Engineer: The target is 2-iminobutanoate/2-iminopropanoate deaminase from Pseudomonadota: MKTINSPQVTLPAGHYSHATVAGNLVFVSGQLPFPLDSKVLPEGIEAQTLQALKNVESVLISAGSSLPNLLNVQIFISDIALWPVVNQVYSEFLKDAKPARTIVPCNTLHYGALIEINAVAQVAEV

The starting nanobody, numbered sequentially rather than by an antibody scheme: QVQLAESGGGLVQAGGSLRLSCAASGRTSSNYLTGWFRQAPGKERDFVAGIGQSNENTYYADSVKGRFTITRDNYKNTLYLQMDSLKPEDTAVYYCKGLERRGPGGPAIAVWGQGTLVTVSS

Predicted complex (target, then binder):
């Protein structure tokens, strides 16, 4: 098992890695929408969704994967009312990639974030 | 089949600059070019710089951040790596990485170039 920390995402403050790799599977930890080296969340669900997705993409690329290699994505949102904007930003970001997906409305996320995203992907080596 | 060809490597003094190019040919679009990796003798291939689905989303290893710049020209199906302020520790074979999707709903398969040698002398 190999652990990955992306240089484009703030280093984990807790007991976790940005991702782990076992065989050809990449497991991406939940990404909060913090920009690199910022303690301030972007304002609004559109900007936060975009930032969380960029953080996932960064971790994937650092692990030798990419968006087209996604297998599963779990999206946690703090309010069901956020769903339409999240879905729109997600669809535009992923383009042709269509992994298995769950969007879960939940209560308060850490640091007052509106969204958190984790994922599973593969590294398709030839 | 997608084929990737790197160029622009060579010998350069520390502090100098090089620009690597990776041209994609075959049946794929430039959106399949994803990044640059490098391999020093006796070491594993390490991530250097990546570019996402959108050209504005770029990602860098800590060791090159601020010194290297990745860009992609979707029209020319070419990926670039501008390497400035080069250091002896940047000496490696640099590989371009892309993805090829084999059919609708098929897996995205990694495609690598042959590599281009960059040597940075002190």
């Amino acid at each position: 098992m190999k652990t990955i920390n992306s240089p484009q995402v703030t280093l984990p403050a807790g007991h976790y890695s940005h991702a782990t790799v076992a065989g050809n599977l990449v497991f991406v930890s939940g990404q909060l929408p913090f920009p690199l080296d910022s303690k301030v969340l972007p304002e609004g669900i559109e900007a936060q969704t975009l930032q969380a997705l960029k953080n996932v993409e960064s971790v994937l690329i650092s692990a030798g994967s990419s968006l087209p290699n996604l297998l599963n994505v779990q999206i946690f949102i703090s309010d069901i009312a956020l769903w339409p904007v999240v879905n729109q930003v997600y669809s535009e970001f992923l383009k042709d990639a269509k992994p298995a997906r769950t969007i879960v409305p939940c209560n308060t996320l850490h640091y007052g974030a509106l969204i958190e995203i984790n994922a599973v992907a593969q590294v398709a080596e030839v | 089949q997608v084929q990737l060809a790197e160029s622009g490597g060579g010998l350069v003094q520390a502090g100098g600059s090089l620009r690597l190019s990776c041209a994609a040919s075959g049946r794929t679009s430039s959106n399949y070019l994803t990044g640059w990796f490098r391999q020093a003798p006796g070491k594993e291939r390490d991530f250097v710089a990546g570019i996402g689905q959108s050209n504005e989303n770029t990602y860098y290893a800590d060791s090159v951040k601020g010194r290297f710049t990745i860009t992609r020209d979707n029209y020319k199906n070419t990926l670039y790596l501008q390497m400035d302020s080069l250091k002896p520790e940047d000496t490696a074979v640099y590989y371009c990485k892309g993805l090829e999707r084999r059919g609708p709903g098929g897996p995205a398969i990694a495609v690598w170039g042959q590599g281009t040698l960059v040597t940075v002398s002190s």

Analyst: All structures and binding effects here are predicted from computer models, not measured.

Engineer: Does I109A compromise predicted binding relative to the starting sequence?

Analyst: No, it roughly matches it in the prediction. The binder's Ile109, in CDR3, rests against Val126 at the target's C-terminus. Alanine would shorten that hydrophobic reach, but the variant has no reliable pose, so I can't say what compensates. The starting sequence remains the parent.

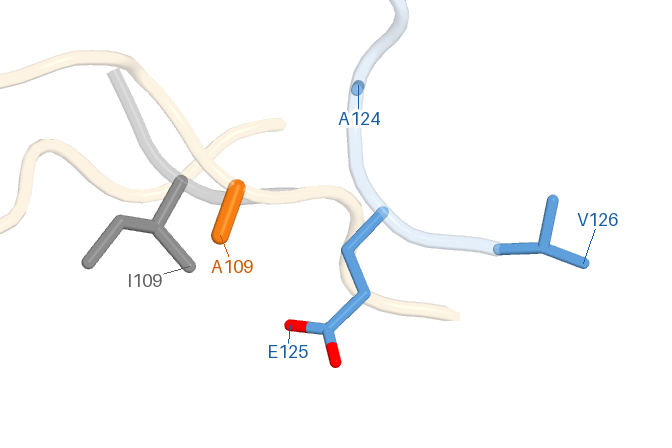
I109A beside target Ala124, Glu125 and Val126, with the old side chain gray, the new one orange and target residues blue. Throughout, dashed lines are the polar contacts of just the one model drawn; the text counts only contacts that most of the models share.

Engineer: Give a verdict on N57S: tighter, looser, or same predicted binding?

Analyst: Looser, by the model. The binder's Asn57, in CDR2, only grazes target Lys54, Glu57 and Phe93. Serine is shorter but still polar, and the variant's placement is uncertain. Such faint contacts don't explain the loss, and asparagine stays.

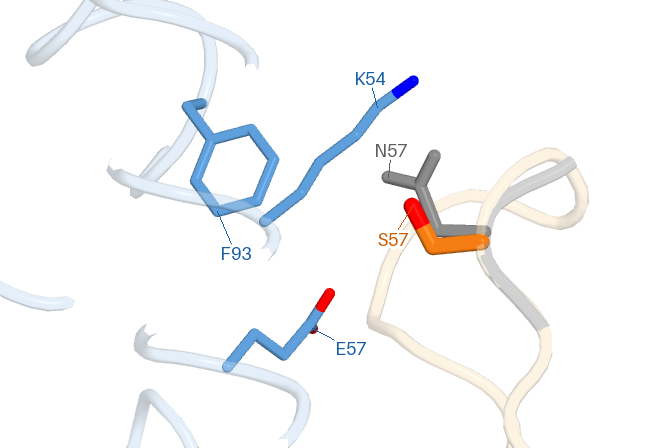
N57S near target Lys54, Glu57 and Phe93.

Engineer: Is the variant with Y59P and R101F expected to bind the target more tightly than the parent sequence?

Analyst: No; predicted binding is weaker, with no dependable pose. The binder's Tyr59, in CDR2, lies against target Gln8 and the helical residues Glu57, Ser58 and Ile61, and hydrogen-bonds to Glu57. Proline offers neither the aromatic face nor the hydroxyl. That seems the likelier cause, since Arg101 in CDR3 only brushes target Pro68, but the mutations aren't separated.

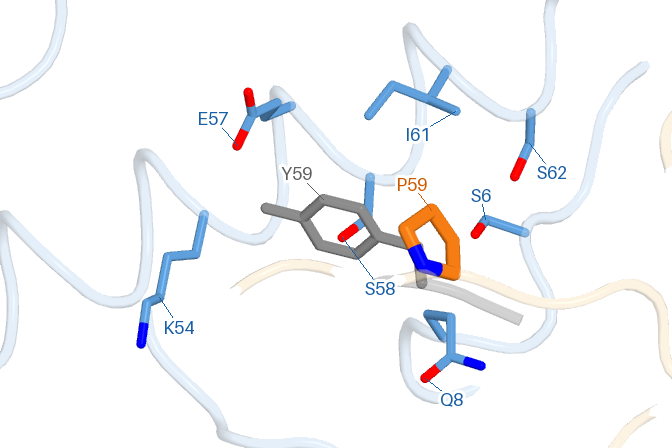
Y59P with target residues including Gln8, Glu57, Ser58 and Ile61.

Engineer: Any predicted binding penalty from G50Y, Y59S and A110L together?

Analyst: Yes, a predicted penalty, and the model can't settle on a pose. Serine at binder position 59 keeps a hydroxyl but loses tyrosine's reach and packing surface. Gly50 in CDR2 sits just by target Ile61, where a ring may not fit. Ala110 in CDR3 pairs its backbone with target Ala124, a bond that needs no larger side chain. Any of these mutations could contribute.

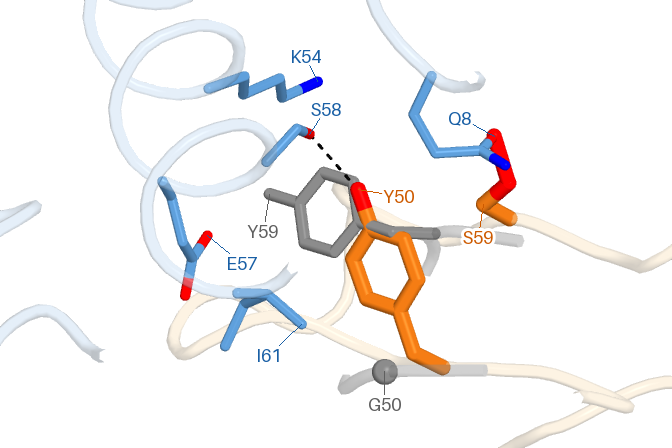
Y59S and G50Y near target Gln8, Glu57, Ser58 and Ile61.

Engineer: I only have budget for variants predicted to improve binding. Does G52V with N57Q and A110G qualify?

Analyst: It doesn't; computed binding goes down. The binder's Gly52, in CDR2, skims target Glu57 and Ile61, so valine might crowd that helix. Glutamine lengthens the lightly engaged side chain at binder position 57, and glycine at 110 could loosen the backbone that pairs with target Ala124. Without a trustworthy pose, these remain guesses.

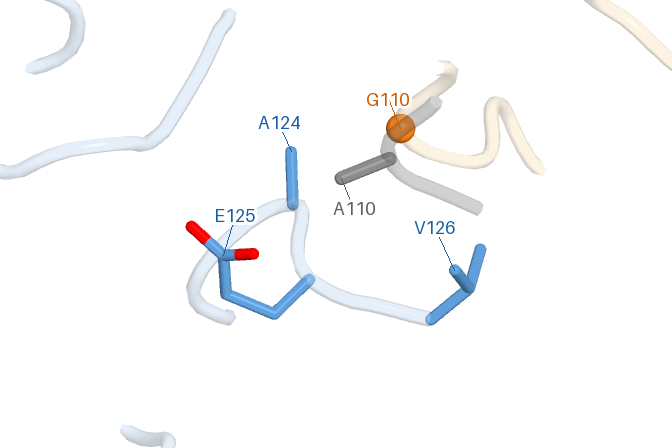
A110G beside target Ala124, Glu125 and Val126.

Engineer: Does R101Y with P107V reduce predicted binding to the target?

Analyst: No, modelled binding holds about level. Both CDR3 positions go from glancing contact to real packing, Tyr101 against target Pro68 and Val107 against the target's strand residue Gln122. Rings and branched side chains pack readily, yet the added contact brings no clear gain, so the parent sequence is unchanged.

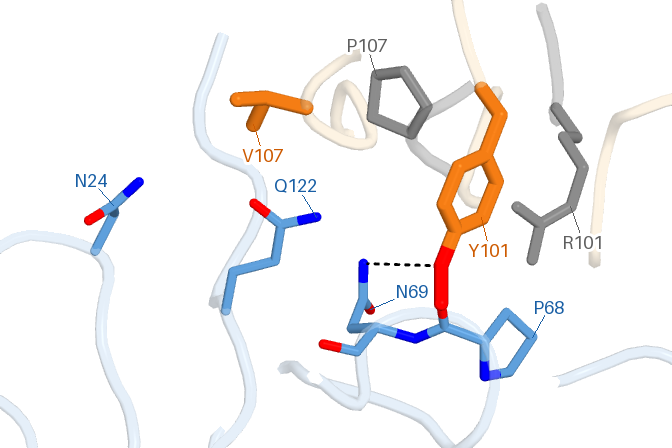
R101Y and P107V near target Asn24, Pro68, Asn69 and Gln122.

Engineer: Does combining Q53W, N57S and P107R compromise predicted binding relative to the parent sequence?

Analyst: No, it's a predicted improvement, and this variant becomes the parent sequence. In CDR2, Gln53 touches target Leu67 and makes a backbone hydrogen bond to Glu57. Trp53 keeps both, spreads over target Pro68, Leu94 and Lys95, and hydrogen-bonds to the Leu94 backbone. A broad ring with an NH donor suits that largely hydrophobic patch.

Where Pro107 hardly meets target Gln122, Arg107 packs against it and bonds to the Val123 backbone. The binder's Arg101 also settles onto target Pro68 and forms a salt bridge with Asp96, while its Asp62 leaves target Pro7 and its Lys97 loses a bond to the target's Gly64 backbone. Ser57 stays as marginal as asparagine and is unfavorable alone, so I infer that Trp53, Arg107 or both drive the gain.

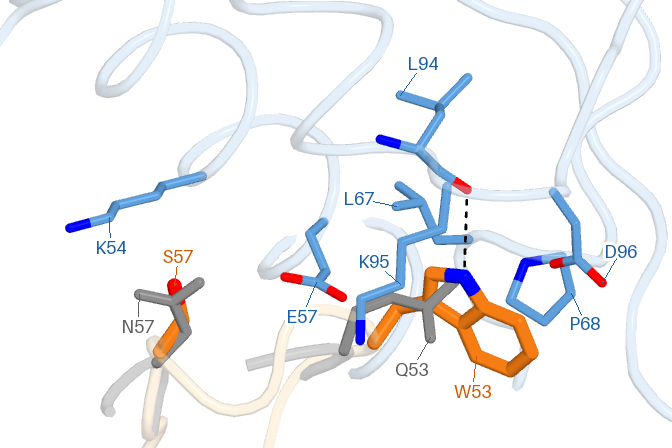
Q53W and N57S with target residues including Glu57, Leu67, Pro68, Leu94 and Lys95.

Engineer: What's the verdict on G52L, Y59M and L99I together: tighter, looser, or the same in the model?

Analyst: Looser in the model, with no convincing pose. Methionine is hydrophobic but can't reproduce Tyr59's hydrogen bond to target Glu57, and leucine adds bulk where Gly52 skims that same residue. Leu99, in CDR3, only brushes target Ser66, Pro68 and Ala124. The CDR2 mutations look more suspect, though neither is isolated.

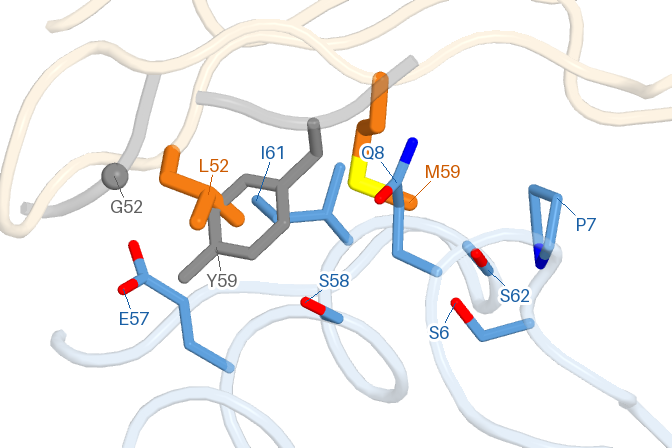
Y59M and G52L with target residues including Gln8, Glu57, Ser58 and Ile61.

Engineer: Does the variant with S57D and I109P bind more tightly than the parent sequence in the prediction?

Analyst: No; predicted binding is far weaker, and the placement is unresolved. Aspartate puts a negative charge near target Glu57, although target Lys54 is also close. Ile109 only grazes target Ala124 in this parent, but proline could distort the backbone next to the binder's Ala110, which pairs with that residue. Either mutation might be responsible.

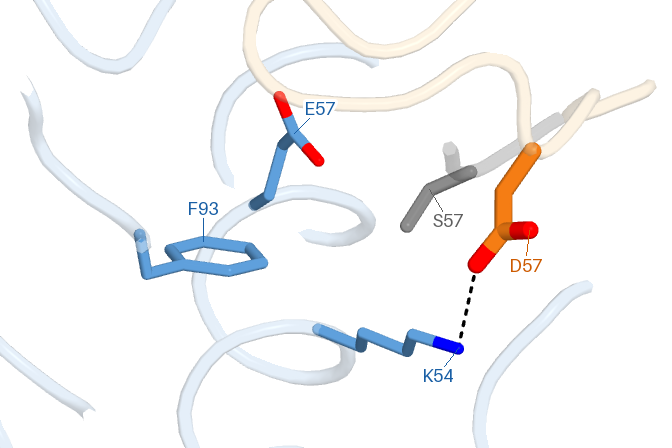
S57D near target Lys54, Glu57 and Phe93.

Engineer: Any predicted penalty from I109A on the current parent sequence?

Analyst: Yes, a large predicted penalty, and no pose holds up. Ile109's faint contact with target Ala124 doesn't account for that. The same mutation is about neutral in the starting sequence, so its effect depends on the background. Perhaps isoleucine helps support the CDR3 shape that this parent uses.

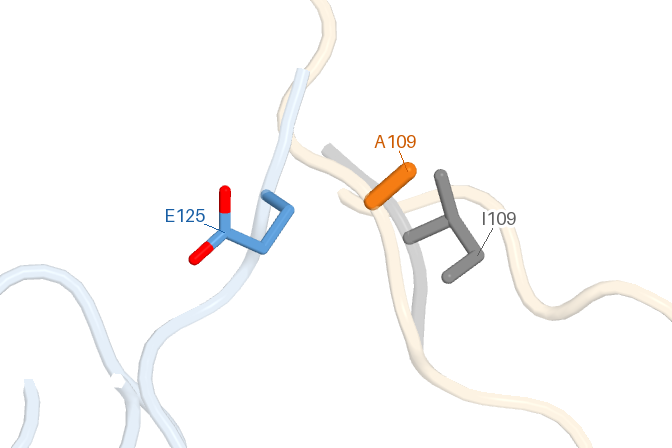
I109A beside target Glu125.

Engineer: My budget still covers only predicted improvements. Does L99F qualify?

Analyst: It doesn't; computed binding is about flat. Phenylalanine turns Leu99's light touches into packing against target Ser65, Ser66 and Asn69. Elsewhere, binder Glu44 gains a salt bridge with target Lys2, Phe47 meets target Ser62, and Lys97 regains its bond to target Gly64. However, Trp53 loses its bond to target Leu94, and Arg107 lets go of target Gln122 and Val123. The larger ring seems to trade some contacts for others, and leucine stays.

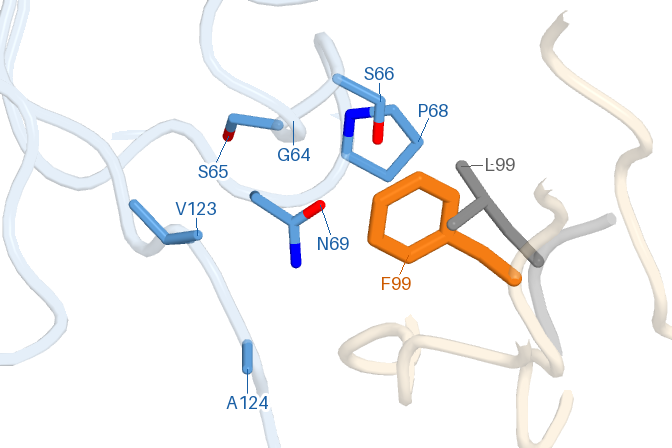
L99F with target residues including Ser65, Ser66, Pro68 and Asn69.

Engineer: Does I109V reduce modelled binding to the target?

Analyst: Yes, it reduces it in the model, and the pose becomes uncertain. Valine keeps isoleucine's branching and lacks just one carbon. The slight contact with target Ala124 again offers little explanation, but this parent appears to need the full side chain.

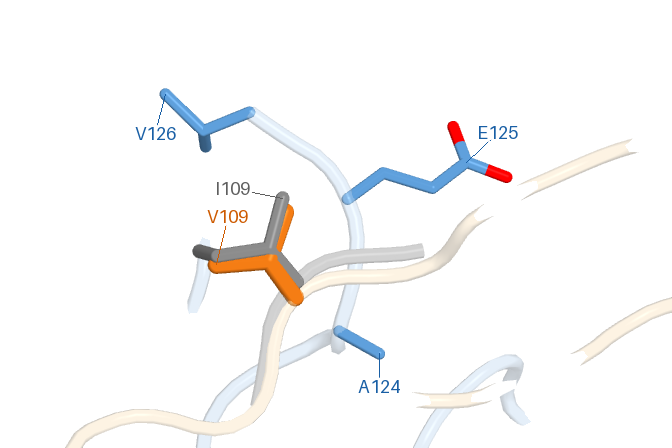
I109V beside target Ala124, Glu125 and Val126.

Engineer: Does L33A compromise predicted binding relative to the parent sequence?

Analyst: No, it's a predicted improvement, and it is carried forward. Neither leucine nor alanine at this CDR1 position touches the target consistently. In CDR2, though, Ser54 gains a hydrogen bond to the target's Phe93 backbone and packs against Lys95, which Trp53 releases. The effect is presumably indirect, with the smaller side chain letting the neighboring loop settle differently.

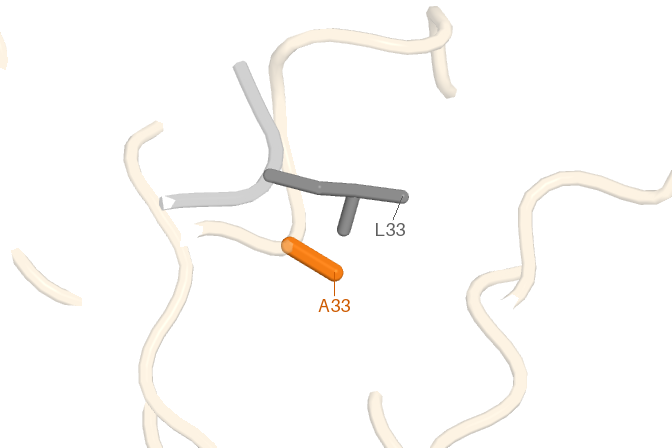
L33A, with no target residue close enough to be drawn.

Engineer: Give a verdict on L99S with A108I: tighter, looser, or same predicted binding?

Analyst: Much looser, as predicted, with no secure pose. In this parent, Leu99 packs against target Ser66, while Ala108 in CDR3 sits on target Pro68 and makes a backbone hydrogen bond to Asn69. Serine removes hydrophobic surface, and isoleucine may be too bulky to allow that close backbone approach. Their shares can't be separated.

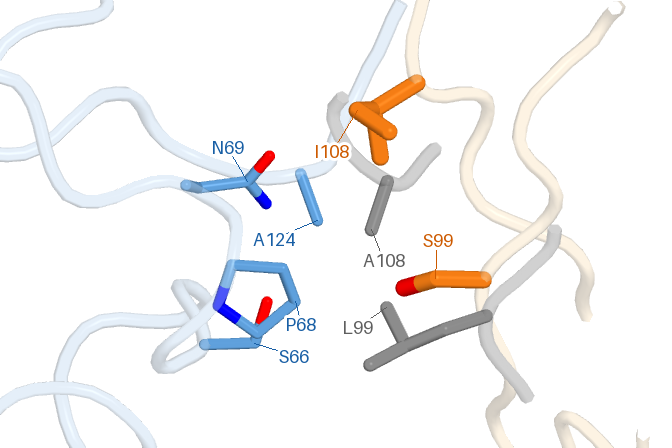
A108I and L99S, laid onto the parent's pose, near target Ser66, Pro68, Asn69 and Ala124.

Engineer: With Ala33 in place, is the I109A variant expected to bind more tightly than the parent sequence?

Analyst: No; predicted binding is far weaker. Here Ile109 packs against target Val126, whereas alanine merely brushes Glu125. The binder's Ala110 shifts its backbone pairing from target Ala124 to Glu125. Arg107 gains a bond to target Gln122, but Ser54 loses its contacts with target Phe93 and Lys95. This suggests that isoleucine helps hold CDR3 in register with the target's tail.

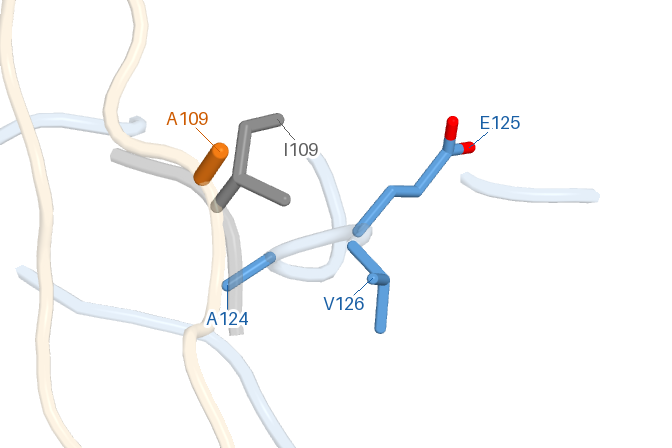
I109A beside target Ala124, Glu125 and Val126.

Engineer: Any predicted binding penalty from G52A, S54A and N55Y together?

Analyst: Yes, a large one in the prediction, and the pose is undetermined. Alanine at binder position 54 removes the hydroxyl that can bond to the target's Phe93 backbone. The other mutations add bulk where Gly52 skims target Glu57 and Asn55 grazes target Leu50, Lys54 and Phe93. Crowding of CDR2 is plausible, but no single mutation can be blamed.

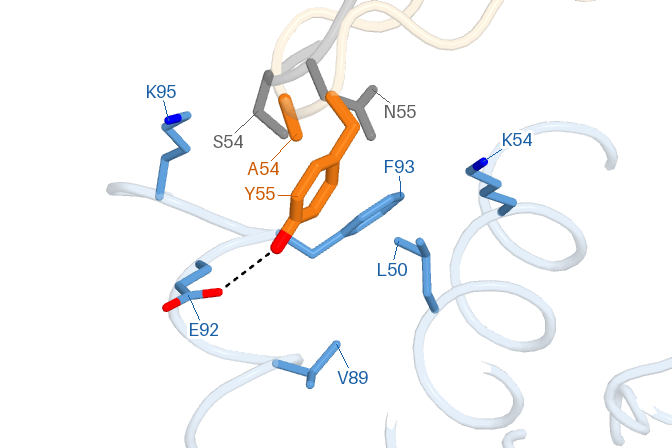
S54A and N55Y with target residues including Leu50, Lys54, Phe93 and Lys95.

Engineer: On the same budget, does S54N with K97Q qualify as a predicted improvement?

Analyst: It qualifies; computed binding goes up, and both mutations are kept. Asn54 still packs against target Phe93 but gives up serine's hydrogen bond there and its contact with Lys95, so that bond is evidently dispensable. In CDR3, Lys97 only grazes target Gly64, and the uncharged Gln97 has no lasting contact. Trp53 gains a hydrogen bond to target Asp96, which may help, but the contacts don't reveal which mutation matters.

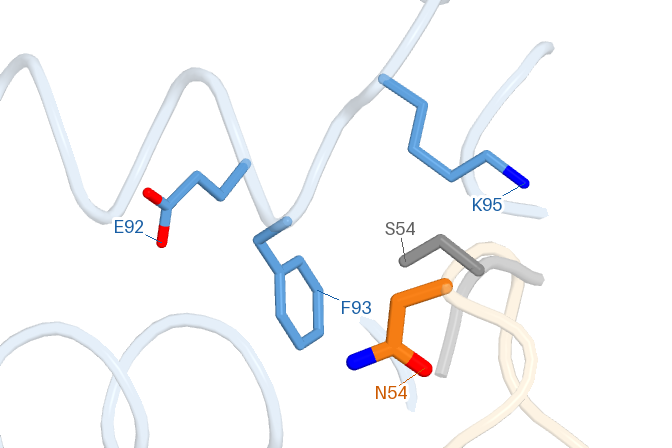
S54N near target Glu92, Phe93 and Lys95.

Engineer: Which design is best overall?

Analyst: That last variant, carrying L33A, Q53W, S54N, N57S, K97Q and P107R. It is predicted to bind far better than the start, with moderate confidence in the interface. Its sequence is: QVQLAESGGGLVQAGGSLRLSCAASGRTSSNYATGWFRQAPGKERDFVAGIGWNNESTYYADSVKGRFTITRDNYKNTLYLQMDSLKPEDTAVYYCQGLERRGPGGRAIAVWGQGTLVTVSS

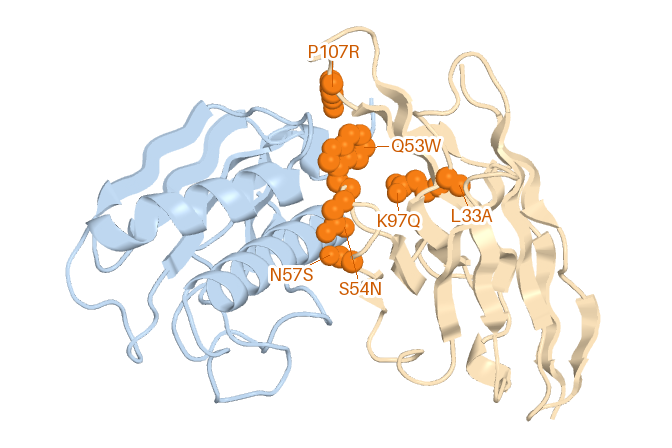
The whole final complex, with the target pale blue, the binder pale orange and side chains that differ from the start as orange spheres.

Engineer: What does this target want from a binder?

Analyst: The predictions favor aromatic side chains that also hydrogen-bond in CDR2. Tyr59 covers target Gln8 and the helix around Glu57, helped by framework Phe47 on target Ile61 and the Tyr60 backbone on Gln8. Trp53 covers target Leu67 and Pro68 and bonds to Leu94 and Asp96, with polar Asn54 against target Phe93.

In CDR3, they favor arginine at 101 for target Asp96 and at 107 for the backbone of the target's tail, where framework Trp112 also meets Glu125. Small Ala108 and Ala110 make backbone bonds to target Asn69 and Ala124, while Ile109 supplies hydrophobic bulk against Val126. Position 99 accepts leucine or phenylalanine, and away from the interface, alanine is preferred to leucine at 33.

They argue against shortening Ile109 in the improved designs. Replacing Tyr59, enlarging Gly50, Gly52 or Ala108, and changing Ala110 also look unfavorable, though that evidence comes only from combined mutations. Extra packing alone doesn't ensure a predicted gain, especially when it displaces existing hydrogen bonds.